The target is the delta subunit of ATP synthase from Gammaproteobacteria, or possibly one domain of it.

Target sequence: MSNLTNIARPYAKAAFEYARDNNALSGWQQMLAFAAEVAKDQQMAAFLLSNSTADTQASLFNQVCADQLDQPAQNMIRLMAENQRLLALPEVFVQFTELKDEHEREINVDVIAATELSAAQQEKLAAALSKRLARNVKLNCSVDPNVVGGMLMKAGDMVIDGSIRGKLDRLITTLQS

Starting design, a 63-residue minibinder: SMTKAQYRQAFDEAQAEHDKNVDLFLAEMKKNGPTKEAQRISDRLDEFGILMFLNAVIEREAN

The predicted pose of the binder on its target:
């Protein structure tokens, strides 16, 4: 296990949460990719290992990045410099990218209802689920009158039976135990 | 943020409300048929089913 992996984790998570909450994931990924390449440069890495001050390191790093970093990204550079962790930026980029990819991964949700959902109802449901789950939800809706009412919802091997049939089935199981 | 146990409790609470509304729906349908009240109860069933689903998914993903 790399010390850089553990060092990078809190910075990658903080940047991800900030970028997610500000709808800026692609922009932050590009900024971190650039900062990671600057940190990997041999001359920059040698400078970062010198006994230069944190303020000097942050100022030079942000100057080298020029207008490629916005103010919040420059603030993160200053914070990382204060903790002598700018060399972890390549690993911060890797972990941020992994978090972004996981966030953008689709989650397939099968919805089985007694009556057909319109396309508009499906879009609104998918958007509401996506917001609440922080995932990109793809709905696959079908009709089964046997559920009587409510909805049976599936995600992978998870099945949540919010149907009237489901309540009746739970009652039968309880009485047989 | 909530713990695994707190998500499980929220799931159980949503399921209890869902169970109550199944009983209310069936009673309304038996007494009055497909009224606007039956539709409102059906909409609440959907809402509680969605809450059950959300808390279950989040609980599984929580560590």
């Amino acid at each position: 296990m790399s010390n850089l992996t553990n060092i990078a984790r809190p910075y990658a998570k903080a940047a991800f949460e900030y970028a997610r909450d500000n709808n800026a994931l692609s922009g932050w990924q590009q900024m971190l990719a650039f900062a990671a390449e600057v940190a990997k440069d041999q001359q920059m890495a040698a400078f970062l290992l010198s006994n230069s001050t944190a303020d000097t390191q942050a100022s030079l790093f942000n100057q080298v990045c020029a207008d490629q970093l916005d103010q919040p990204a420059q603030n993160m550079i200053r914070l990382m410099a204060e903790n002598q962790r700018l060399l972890a930026l390549p690993e911060v980029f890797v972990q941020f990218t992994e978090l972004k990819d996981e966030h953008e991964r689709e989650i397939n949700v099968d919805v089985i209802a007694a009556t057909e959902l319109s396309a508009a109802q499906q879009e609104k449901l998918a958007a509401a689920l996506s917001k609440r789950l922080a995932r990109n939800v793809k709905l696959n809706c079908s009709v089964d009158p046997n559920v009587v009412g409510g909805m049976l919802m599936k995600a992978g091997d998870m099945v949540i039976d919010g149907s009237i049939r489901g309540k009746l089935d739970r009652l039968i199981t309880t009485l047989q135990s | 943020s909530m713990t695994k146990a707190q998500y499980r409790q929220a799931f159980d609470e949503a399921q209890a409300e869902h169970d109550k509304n199944v009983d209310l729906f069936l009673a309304e349908m038996k007494k009055n048929g497909p009224t606007k009240e039956a539709q409102r109860i059906s909409d609440r069933l959907d809402e509680f089913g969605i809450l059950m689903f959300l808390n279950a998914v989040i609980e599984r993903e929580a560590n």

The site on the target is largely hydrophobic, formed by strand residues such as V109, M153, M158 and I160 and helix residues L125, L129, L133 and I164. It also includes the charged residues R132, R135, D157, K167 and R170. The binder meets this surface with two helices.

All structures here are computed, and every outcome is a prediction drawn from a modeled interface rather than a measurement. Each step makes one binder mutation in the working design, meaning the best variant so far, and is compared with it.

## Step 1: M52L

M52, in binder helix 2, rests against target I160. Leucine here is predicted to weaken binding. The variant cannot be placed reliably on the target, perhaps because a shorter, branched side chain cannot match methionine's reach.

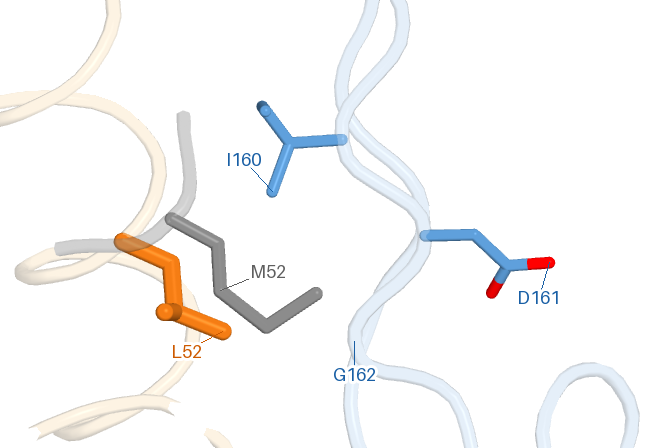
M52L near target I160, D161 and G162, with the old side chain gray, the new one orange and target residues blue. Each close-up shows one of several predicted models, with close polar atoms joined by dashes; the text counts only contacts that most of the models share.

## Step 2: F53Y

F53 in helix 2 lies among target V109, L129, M153, A155 and I160. The tyrosine variant comes out behind in the prediction, and its binding geometry is uncertain. The added hydroxyl is probably costly to bury among nonpolar side chains.

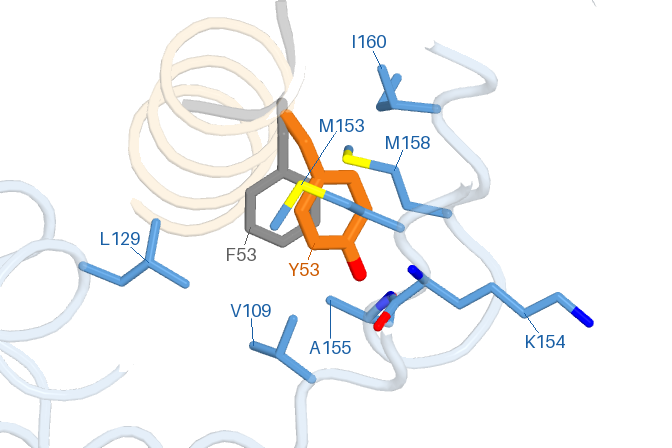
F53Y overlaid on the earlier design's pose, among target V109, L129, M153, A155 and I160.

## Step 3: F11I

F11 reaches target I160 from helix 1. With isoleucine, the design is a poorer predicted binder. No dependable complex emerges, and the smaller side chain may fall short of the strand that the ring touches.

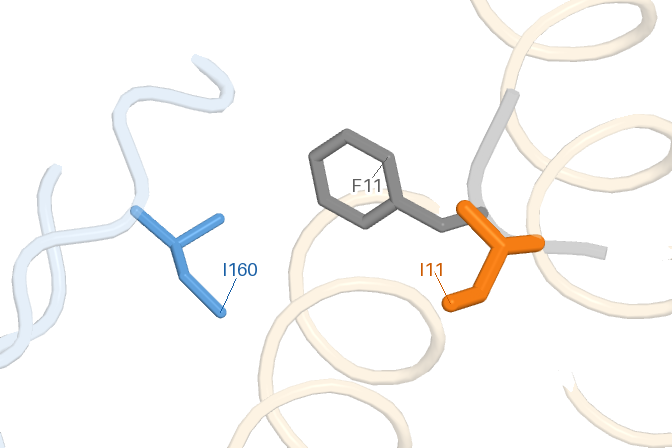
F11I beside target I160.

## Step 4: A56W

The methyl group of A56, in helix 2, touches target M158 and I160. Tryptophan is predicted to weaken binding, so the starting design remains the working design. The new contacts are unresolved, but so large a ring probably crowds the close approach of helix to strand.

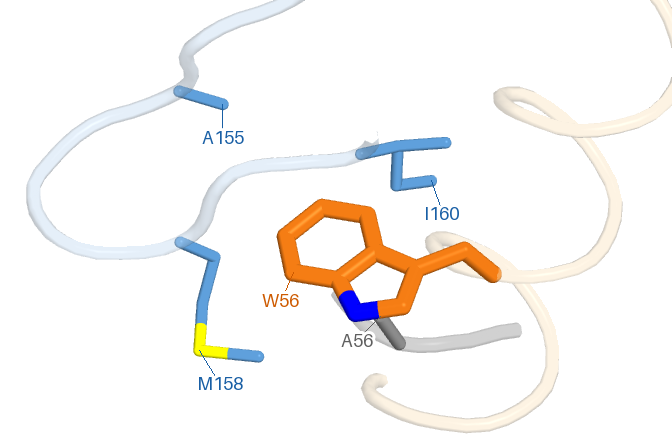
A56W with target A155, M158 and I160.

## Step 5: L45I

L45 in helix 2 contacts target I164. Its isomer isoleucine is predicted to strengthen binding greatly, and L45I enters the working design. I45 still touches target I164, while binder D19 loses a backbone hydrogen bond to target K167. These contacts do not explain the gain, although branching nearer the backbone may give a snugger fit.

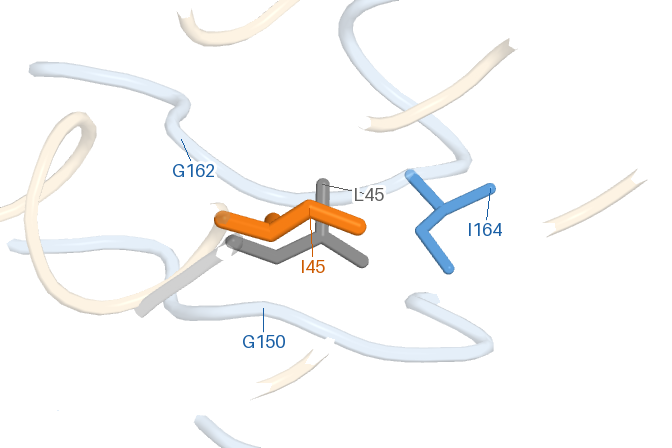
L45I near target G150, G162 and I164.

## Step 6: F53Y

Tyrosine again replaces F53, now with I45 present and the original ring still among target V109, L129, M153, A155 and I160. The variant comes out far behind in the prediction and lacks a reliable placement. A penalty in both backgrounds suggests that this hydrophobic patch does not accommodate the hydroxyl.

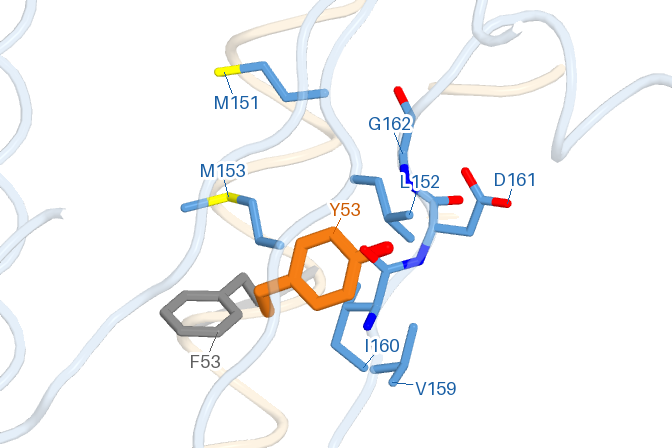
F53Y overlaid on the earlier design's pose, near target M151, M153, I160 and G162.

## Step 7: S1R

S1, in the binder's N-terminal loop, has no consistent contact with the target. Arginine leaves predicted binding essentially unchanged and is not kept. It finds no lasting partner either, which probably accounts for the neutral result.

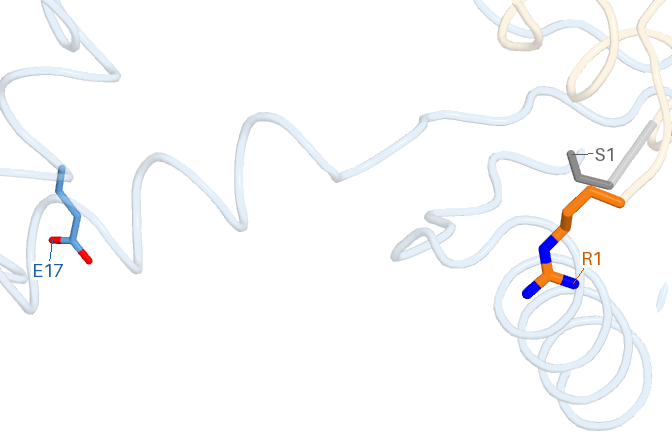
S1R with target E17.

## Step 8: R60W

R60 in helix 2 forms a salt bridge with target D157, hydrogen-bonds to the backbone of target A155 and leans on target M158. The tryptophan variant is a far poorer predicted binder, with no trustworthy bound arrangement. Tryptophan cannot supply the charge pair, and its bulk may add to the cost.

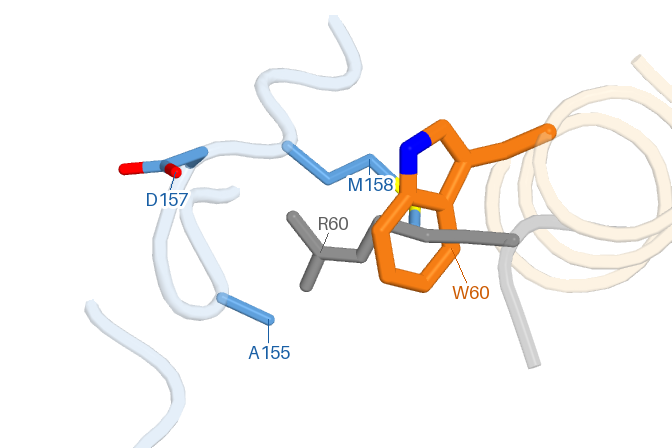
R60W beside target A155, D157 and M158.

## Step 9: M52F

This mutation puts an aromatic ring where binder M52 meets target I160. It is predicted to weaken binding sharply, and the interface becomes ill defined. Since leucine and phenylalanine are both hydrophobic, the position seems to depend on methionine's slender, flexible shape.

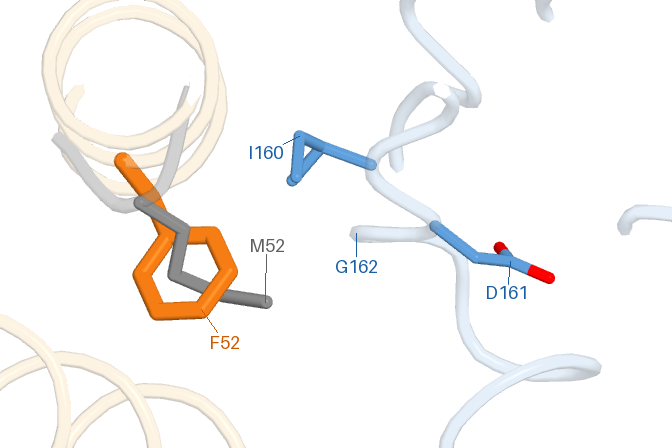
M52F overlaid on the earlier design's pose, near target I160, D161 and G162.

## Step 10: H18Y

H18 in helix 1 lies against target G162 and hydrogen-bonds to its backbone. Tyrosine comes out far behind in the prediction. Its contacts cannot be assigned, but the longer side chain is unlikely to reproduce histidine's hydrogen-bond geometry.

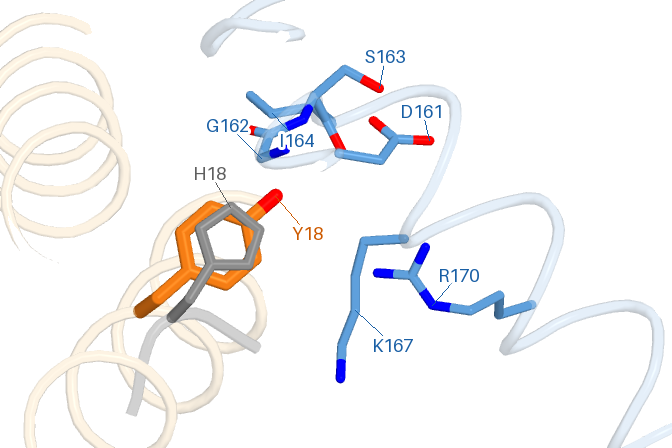
H18Y with target G162 and nearby D161, S163, I164, K167 and R170.

## Step 11: Q15D

Q15 in helix 1 touches target R170. Aspartate is predicted to weaken binding. D15 keeps no steady target contact, binder D19 switches its salt bridge from target R170 to K167, and binder F53 gains contact with target K154. The shorter side chain may fail to reach the arginine, while its charge may push the neighboring D19 aside.

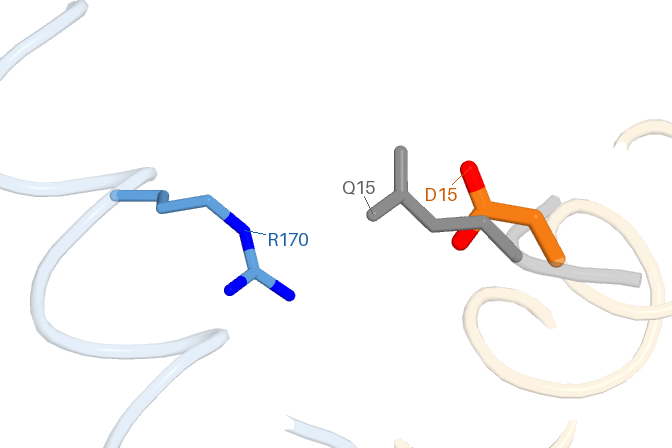
Q15D near target R170.

## Step 12: V22Y

V22 in helix 1 sits against target I164 and K167. Tyrosine makes the design a much poorer predicted binder, whose position on the target is uncertain. The space that suits valine is probably too tight for the ring.

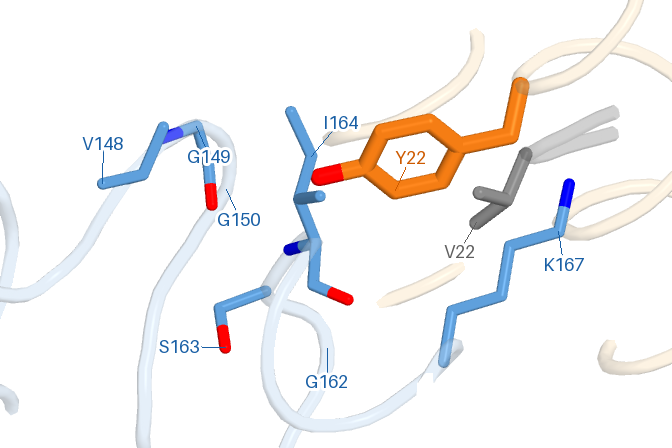
V22Y among target G149, G150, G162, I164 and K167.

## Step 13: I58L

I58, late in helix 2, contacts target L133. Leucine comes out ahead in the prediction and joins L45I in the working design. L58 touches the same target residue, so the contacts leave the gain unexplained. Leucine's greater preference for helices, or a subtly better fit, may contribute.

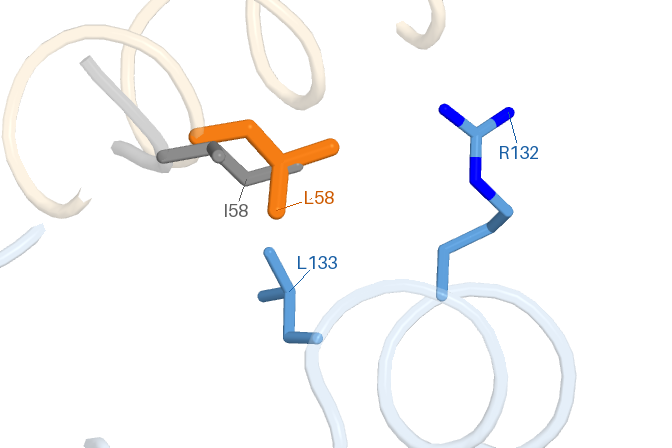
I58L beside target R132 and L133.

## Step 14: F53I

This mutation removes the binder ring that spans target V109, L129, M153, A155 and I160. It is predicted to weaken binding severely, and no credible complex results. Isoleucine is nonpolar but probably too small to fill the same space.

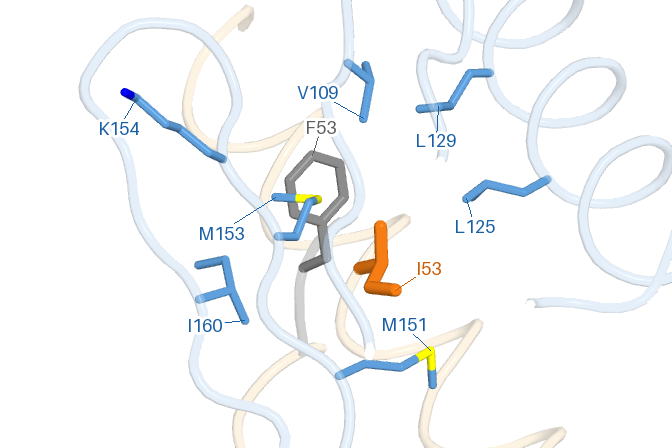
F53I among target V109, L125, L129, M151, M153 and I160.

## Step 15: I45E

Glutamate replaces binder I45, which rests on target I164. The variant falls far behind in the prediction and has no well-defined binding mode. Pressing a carboxylate against a hydrophobic side chain likely strips away its water without offering a partner in return.

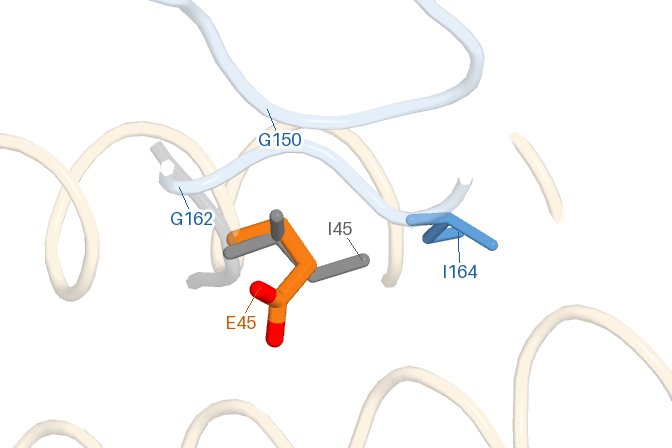
I45E near target G150, G162 and I164.

## Step 16: I45Y

Tyrosine now takes the place of binder I45, next to target I164. The result is a far poorer predicted binder whose contacts are unresolved. Together with the leucine and glutamate variants, this suggests that the position needs both nonpolar character and a particular compact shape.

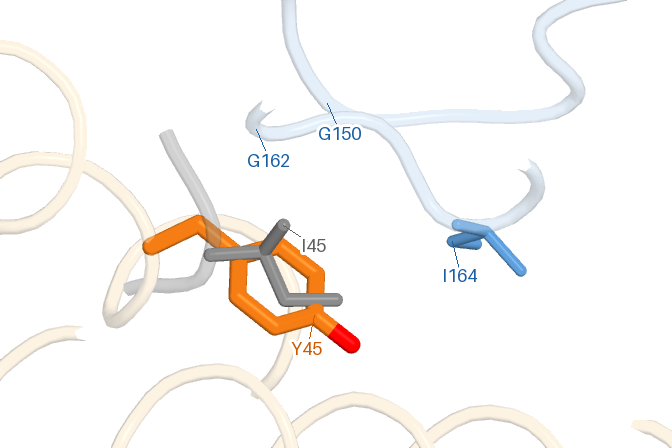
I45Y overlaid on the earlier design's pose, near target G150, G162 and I164.

## Step 17: F25N

F25 meets target I164 from helix 1. Asparagine is predicted to weaken binding greatly, leaving the bound structure in doubt. A small polar amide probably cannot replace the hydrophobic cover that the ring provides.

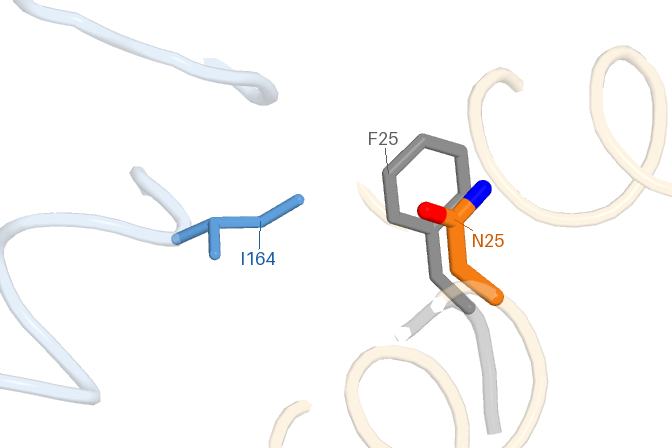
F25N beside target I164.

## Step 18: L54T

L54 in helix 2 touches target L129, R132 and L133. The threonine variant is a better predicted binder and becomes the working design. T54 loses target L129, stays in contact with R132 and L133, and adds a hydrogen bond to R132. Binder L51 now also reaches target R132, and binder F53 reaches target K154. A small side chain with both a hydroxyl and a methyl group may suit this border between charged and nonpolar surface.

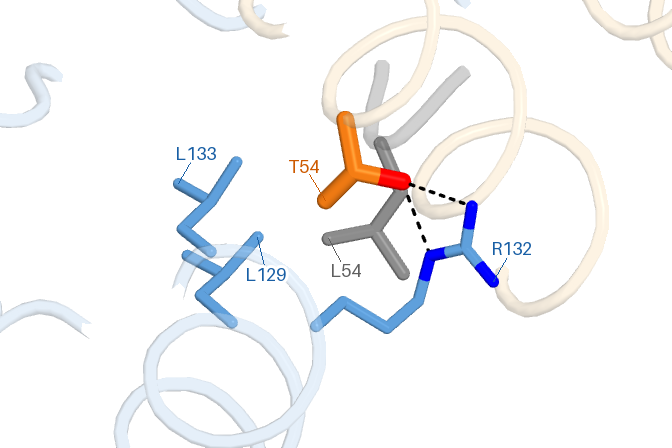
L54T with target L129, R132 and L133.

## Final design and target preferences

The best design overall carries L45I, I58L and L54T, and is a far better predicted binder than the start. Its interface is modeled with confidence.

Final sequence: SMTKAQYRQAFDEAQAEHDKNVDLFLAEMKKNGPTKEAQRISDRIDEFGILMFTNAVLEREAN

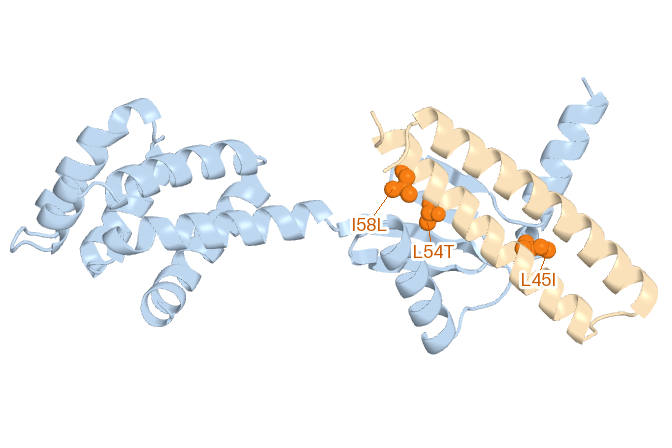
The final complex, with the target pale blue, the binder pale orange and side chains that differ from the start shown as orange spheres.

The predictions favor closely fitted hydrophobic side chains at the center of the interface. Binder position 53 does best with phenylalanine in the patch around target V109, L129 and M153. Target I160 is best met by binder F11, a flexible M52 and a small A56. Around target I164, the favored binder residues are isoleucine at 45, a compact V22 and an aromatic F25. Against target L133, leucine is preferred to isoleucine at binder position 58.

Around this center, the predictions favor polar groups that reach specific partners: binder H18 with the backbone of target G162, binder T54 with target R132, binder R60 with target D157, and binder Q15 against target R170. Salt bridges from binder D19, D23 and E61 to target R170, K167 and R135, respectively, also appear in the final model, although no mutation tests them directly.

The models disfavor large rings at binder positions 22, 45, 52 and 56, smaller replacements for the phenylalanines, and a hydroxyl or charge within the hydrophobic center. They also disfavor trading H18 or R60 for bulky aromatics, or shortening Q15 to aspartate. The predicted gains come from modest changes in shape or polarity at positions that already touch the target.